A nanobody against a Streptomyces anti-sigma-factor antagonist

The target is an anti-sigma-factor antagonist from Streptomyces, possibly a single domain of the full protein. The binder is a nanobody.

Target sequence: MISAVPSPDDAEPPAAVPVVAEFERSGCWVVQAQGALDSDTVDPLYLAMWQAAACHDVVVLDAGAVTFGDSSFLGLLIQVHQQTRLRIAAPGTALRRLFSMAGVDAVLECHPTLEEALAAPR

Starting nanobody: QVQLVESGGGLVQPGGSLRLSCAASGFTVSDYLMIWVRQAPGKGPEWIAYIRKSRIEFRDDSTKGRFTISRDNAKNTLYLQMTSLKPEDTALYYCARLSYDIGQPLYRGPGTQVTVSS

The two are predicted to dock like this:
Amino acid sequence: MISAVPSPDDAEPPAAVPVVAEFERSGCWVVQAQGALDSDTVDPLYLAMWQAAACHDVVVLDAGAVTFGDSSFLGLLIQVHQQTRLRIAAPGTALRRLFSMAGVDAVLECHPTLEEALAAPR
Amino acid sequence: QVQLVESGGGLVQPGGSLRLSCAASGFTVSDYLMIWVRQAPGKGPEWIAYIRKSRIEFRDDSTKGRFTISRDNAKNTLYLQMTSLKPEDTALYYCARLSYDIGQPLYRGPGTQVTVSS
Repeated sequence: MISAVPSPDDAEPPAAVPVVAEFERSGCWVVQAQGALDSDTVDPLYLAMWQAAACHDVVVLDAGAVTFGDSSFLGLLIQVHQQTRLRIAAPGTALRRLFSMAGVDAVLECHPTLEEALAAPR
Repeated sequence: QVQLVESGGGLVQPGGSLRLSCAASGFTVSDYLMIWVRQAPGKGPEWIAYIRKSRIEFRDDSTKGRFTISRDNAKNTLYLQMTSLKPEDTALYYCARLSYDIGQPLYRGPGTQVTVSS
């Protein structure tokens, strides 16, 4: 029998699965994202965020592991912001620069940590 | 201008199959992120699968093993082939076109009802 055929357990996981987890905490729906988010990678995150916005009054994007975002990612955030109350938790330097350069830092509700995003008043 | 019209829904017994169609006009389906969504009564919408260029993804493995998404570019039509249907698949099914451009709305059709019941 072929012993060299890899099993699912032997496969290397994708380097950048955009959505790590989703869960409810403190009355918010949290979507935890990671990696570089651009037009080639952002679709699963958009669908997760769109569904979350349709189902929940407050959605928190945990961006602590996000290393990059482009105009596709920004467009996603603006659309979700228009659908529900969106909070961005732990945006790194790359994301804060993106928001500032695009002129949306006064529009998007950012918090330095997930804990602060969860604790913010409704 | 942009219009999406679903068809192919109906009443089926558990274990049955249906093929849903989403006829698009006003745009070319192969140029966009196209999705199938379902919504059961009293629940929020649930995306099922999407197709963009050559990429196809399902939200979870339970539908991936039973449902197939495809498109026919000549007919400008998106399809959802459903097999091994279960009562929990009962929902309104609709297709949608997504765009990341700021100011572009999500477009969806009115949907087609799928009811799985003995």

The site is mostly helical, with nonpolar surface from target Y46, L47 and W50 alongside acidic D43 and polar Q51, S72 and Q79. The nanobody meets it with its framework and its three binding loops, CDR1, CDR2 and CDR3. Numbering is sequential along each chain and follows no antibody scheme.

All structures and binding outcomes here are computed, not measured. Each variant adds script-chosen replacements to the best design so far, called the incumbent.

The first variant combines R59I in CDR2 with Y100R in CDR3. R59 only grazes target Q51, whereas Y100 lies against target V42, Y46 and S72 and hydrogen-bonds to D43. Modelled with the target, the variant is seemingly a far weaker binder. It has no reliable pose, so contacts cannot explain the loss or divide the blame.

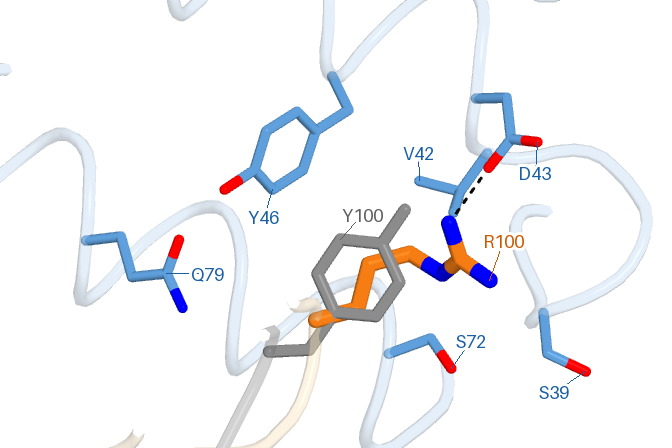
Y100R is shown near target V42, D43, Y46 and S72, with the old side chain gray, the new one orange and the target blue. Only one of the repeated predictions is pictured each time, with dashes for its possible hydrogen bonds; the text goes by what most predictions agree on, which may be fewer bonds.

L33D replaces a CDR1 leucine that rests on target D43. The prediction is that this variant binds worse. Binder R52 gains a salt bridge to target D40, but the new aspartate sits close to D43, and repulsion between their negative charges probably outweighs that gain.

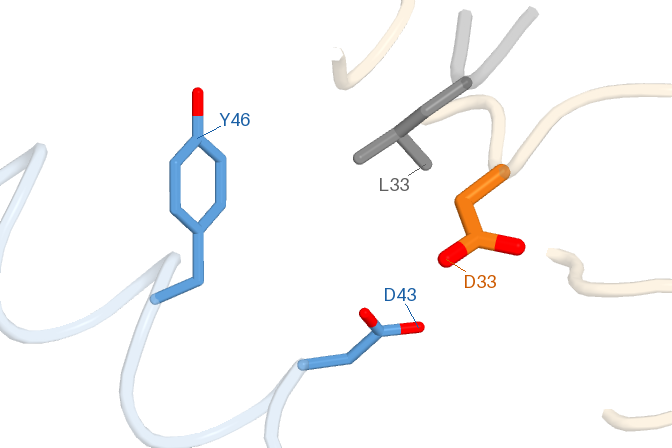
L33D is shown with target D43 and Y46.

S99F and Y100L change neighbors in CDR3. S99 makes a backbone hydrogen bond to target Q79, and Y100 contacts target V42, D43, Y46 and S72. Against the incumbent, predicted binding is far weaker. F99 only brushes target Y46 and Q79, and L100 finds no lasting partner. The loop seems to be unseated, though either replacement could be responsible.

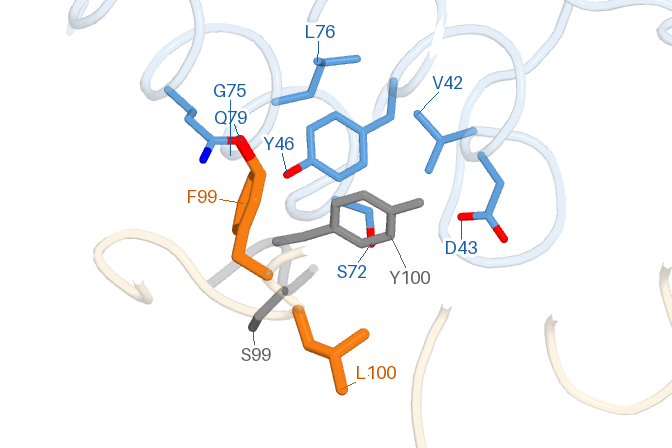
S99F and Y100L are shown with target D43, Y46, S72 and Q79.

R55K changes a CDR2 arginine that skims target D40 and D43, while L98F changes a CDR3 leucine lying on target Y46 and L47. For this variant, computed affinity improves, and it becomes the incumbent. K55 stays peripheral, grazing D40, and F98 meets Y46 and Q79. The larger ring may cover this surface better, but the two effects are not separated.

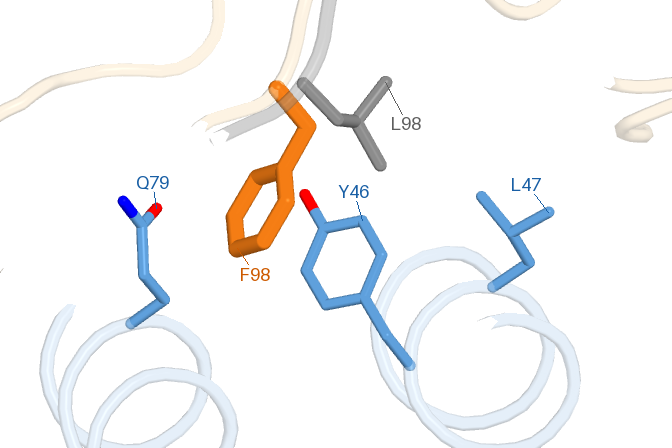
L98F is shown with target Y46, L47 and Q79.

F98M and Y100L come next. F98 touches target Y46 and Q79, while Y100 now covers target V42, D43, Y46, S72 and L76 and hydrogen-bonds to D43. In the modelled complex this variant appears to bind more strongly, and both replacements are kept.

M98 spans target Y46, L47 and W50, and L100 sits on Y46, S72 and L76. Target Y46 also gains packing from binder L33 and a backbone hydrogen bond from S99, while binder Q104 loses its backbone bond to Q79. Flexible methionine may follow this nonpolar surface better than a rigid ring, although this pair alone cannot establish that.

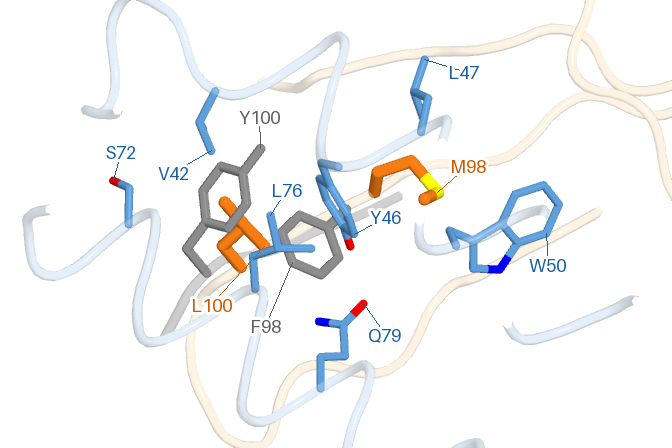
F98M and Y100L are shown with target Y46, L47, W50, S72 and L76.

R59K is paired with L106D in CDR3. R59 lightly touches target Q51, and L106 leans on target W50. This variant is expected to bind much worse. K59 keeps the faint contact, but D106 has no stable partner. Although binder P105 reaches W50, M98 loses it, S99 loses its bond to Q79, and L100 leaves S72. A charge introduced beside nonpolar surface plausibly disturbs the whole loop, though R59K may contribute.

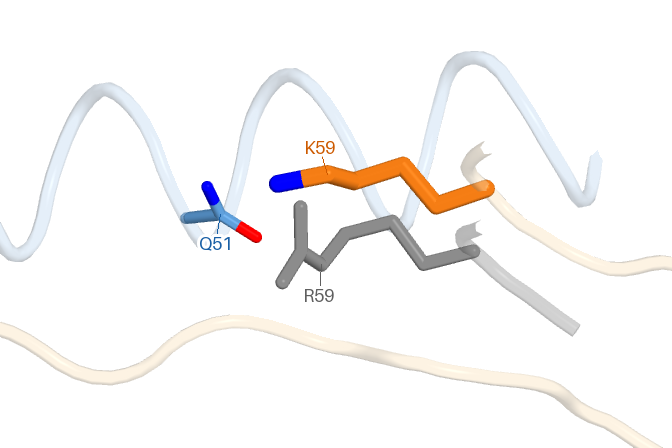
R59K is shown with target Q51.

S99I replaces the serine that makes backbone hydrogen bonds to target Y46 and Q79. Relative to the incumbent, modelled binding is much weaker. Both bonds survive, and binder I102 gains contact with target I78, so the contacts do not explain the drop. A bulky, branched side chain may suit the loop's shape poorly.

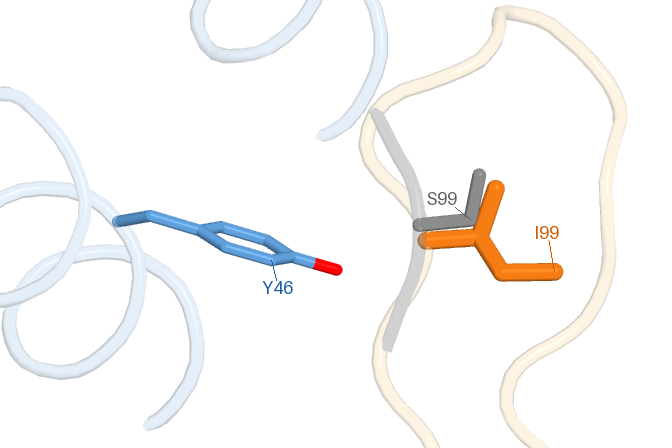
S99I is shown with target Y46.

L100Y restores tyrosine where leucine touches target Y46, S72 and L76. Predicted affinity holds about steady, and the incumbent keeps leucine. Tyrosine retains those partners and adds target V42 and a hydrogen bond to D43, so extra contacts need not bring a benefit. Because this variant undoes half of the F98M and Y100L pair at no clear cost, methionine probably supplies that earlier gain.

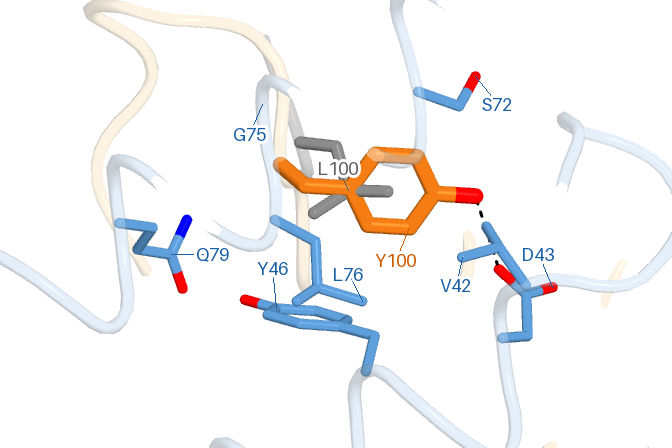
L100Y is shown with target V42, D43, Y46, S72 and L76.

Y50K and L100D replace a CDR2 tyrosine lying over target D43, P44 and L47 and the leucine on target Y46, S72 and L76. As modelled, the variant is seemingly a far weaker binder. No dependable pose emerges. Burying charges where uncharged side chains pack is probably costly, but neither replacement is tested alone.

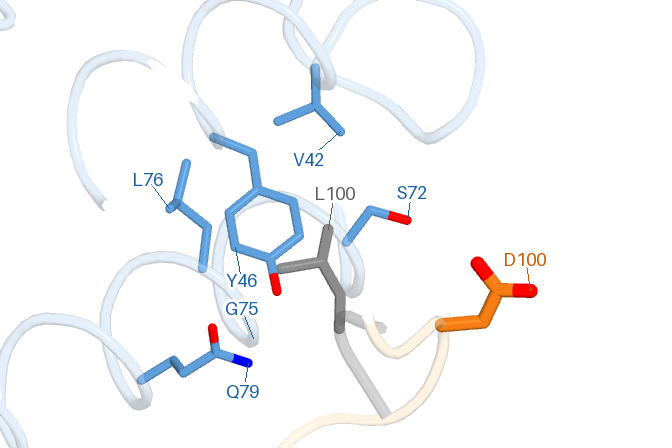
L100D is shown near target Y46, S72 and L76, with the variant laid onto the earlier design's pose.

L106P puts proline in place of the leucine on target W50. This variant is predicted to bind better and becomes the incumbent. P106 rests against target Q79 instead, so this position need not touch W50. Proline restricts the backbone and may hold CDR3 in a shape that fits the site.

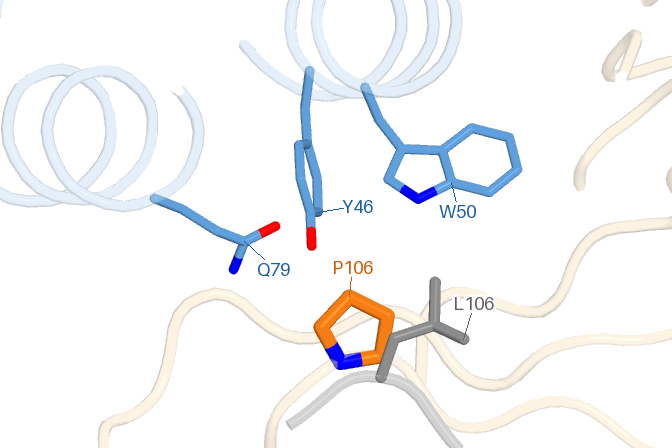
L106P is shown with target Y46, W50 and Q79.

L33T changes the leucine that now contacts target D43 and Y46. Compared with the incumbent, computed binding is far weaker. T33 hydrogen-bonds to D43 but no longer reaches Y46. Binder R52 gains bonds to target S39 and D40, M98 trades L47 and W50 for D43, and P106 leaves Q79. The new polar contacts apparently fail to repay the lost nonpolar packing.

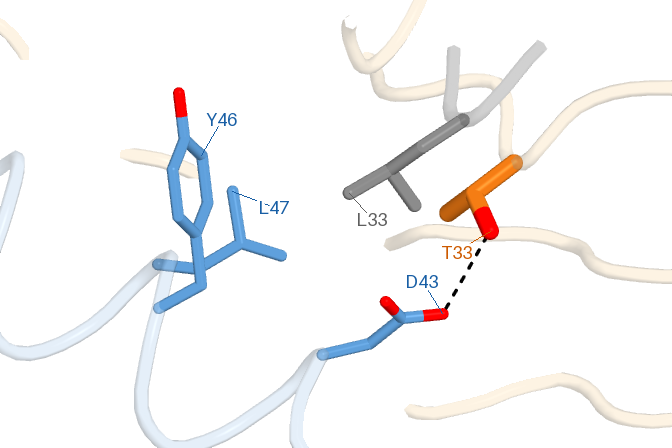
L33T is shown with target D43, Y46 and L47.

L33V and L100I alter two leucines, the first on target D43 and Y46, the second on Y46, S72 and L76. Predicted affinity declines sharply. V33 scarcely reaches D43, I100 has no persistent contact, and binder S99 and P106 both lose target Q79. Valine and isoleucine branch closer to the backbone than leucine, so shape may matter as well as hydrophobicity at one or both positions.

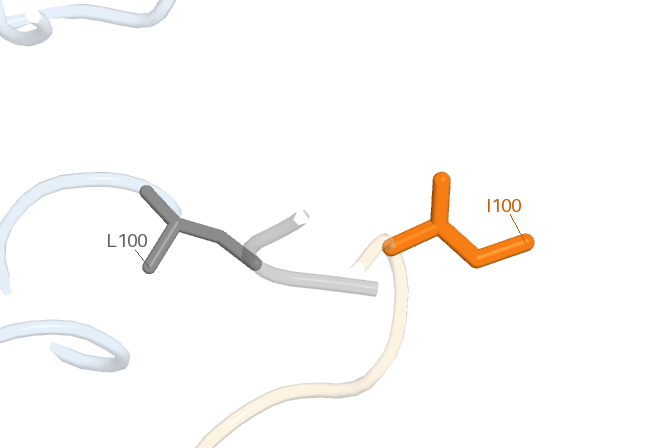
L100I is shown with the old binder laid onto the new pose and no target residue near enough to draw.

M98F and P106M replace the methionine across target Y46, L47 and W50 and the proline against target Q79. In the modelled complex this variant looks like a weaker binder. F98 keeps methionine's partners, while M106 touches W50 instead of Q79. Losing flexibility at 98, backbone restraint at 106, or both could account for it.

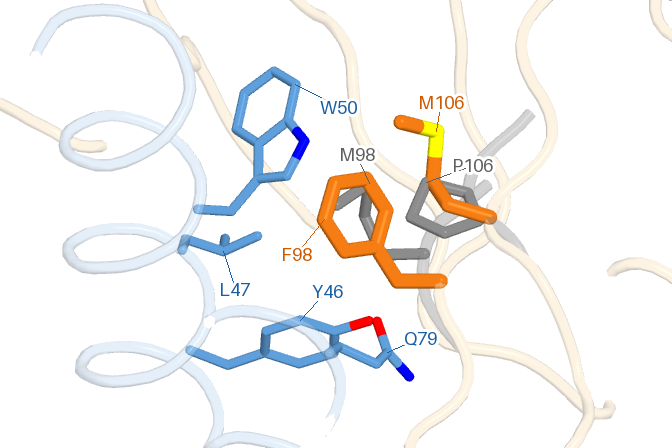
M98F and P106M are shown with target Y46, L47, W50 and Q79.

M98R changes only the methionine on target Y46, L47 and W50. The prediction is that it binds much worse. R98 keeps Y46 and hydrogen-bonds to the backbone of target S72, but gives up L47 and W50. Binder S99 loses both backbone bonds and L100 loses Y46, although I102 and P106 pick up target I78 and W50, respectively. Arginine's charged tip probably favors a polar partner and rearranges the loop.

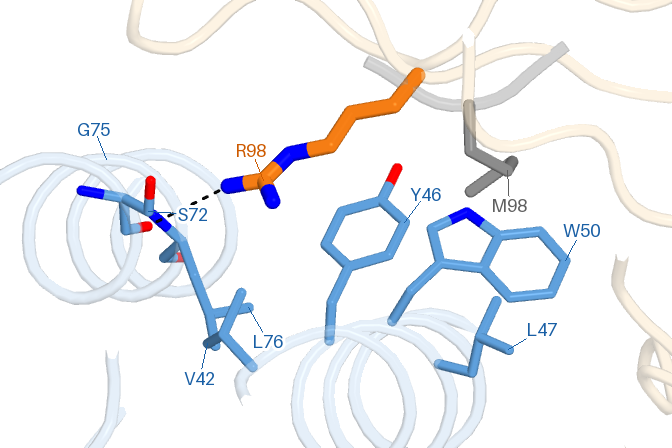
M98R is shown with target Y46, L47, W50 and S72.

I35V shortens a CDR1 isoleucine that touches target L47. Against the incumbent, predicted binding is roughly equivalent, and isoleucine stays. Valine still reaches L47, which suggests that the extra carbon adds little.

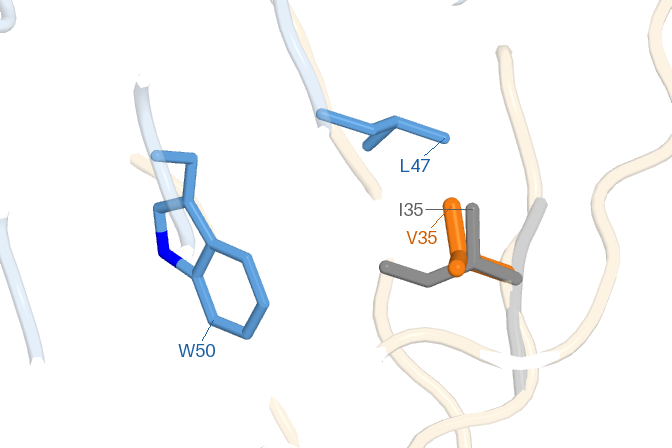
I35V is shown with target L47 and W50.

S99L and L100F change the serine bonded to target Y46 and Q79 and the leucine on Y46, S72 and L76. Computed affinity declines steeply. L99 keeps the backbone bonds, F100 exchanges target S72 for V42, and binder P106 shifts from Q79 to W50. Since an aromatic tyrosine is tolerated at 100 and S99I alone is damaging, the larger residue at 99 is the likelier cause.

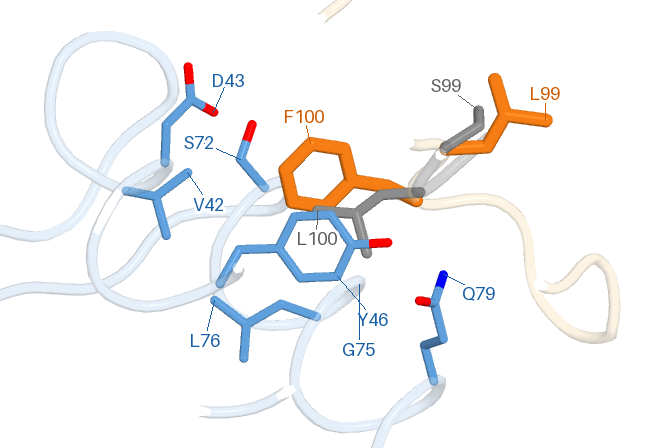
S99L and L100F are shown with target V42, Y46, S72, L76 and Q79.

The best design overall is the incumbent established by L106P. It carries R55K, L98M, Y100L and L106P relative to the start and is predicted to bind far better, with a confidently modelled interface.

Final nanobody: QVQLVESGGGLVQPGGSLRLSCAASGFTVSDYLMIWVRQAPGKGPEWIAYIRKSKIEFRDDSTKGRFTISRDNAKNTLYLQMTSLKPEDTALYYCARMSLDIGQPPYRGPGTQVTVSS

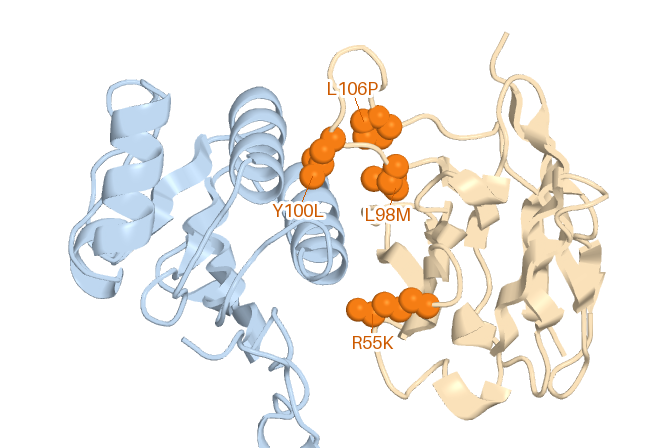
The final complex is shown with the target pale blue, the binder pale orange and the side chains that differ from the start as orange spheres.

The predictions favor a binder that covers target Y46, L47 and W50 with uncharged, well-fitting side chains. In CDR3, that means flexible methionine at 98, small serine at 99, leucine or tyrosine at 100, and proline at 106 against target Q79. In CDR1, they favor leucine at 33 and accept isoleucine or valine at 35.

Binder V37, P45 and W47 in the framework cover target L47, W50, Q51 and A54. Binder Y50 lies over D43, P44 and L47, and R52 forms a salt bridge with D43. None of these binder residues is varied alone, so their preferences remain open, as does the value of K55.

The predictions disfavor an acidic or short polar residue at 33, arginine at 98 and bulk at 99. Charges at 50, 100 and 106 also look unpromising, though they appear only in paired replacements. On this surface, the predictions favor preserving nonpolar packing over trading it for a new hydrogen bond or salt bridge.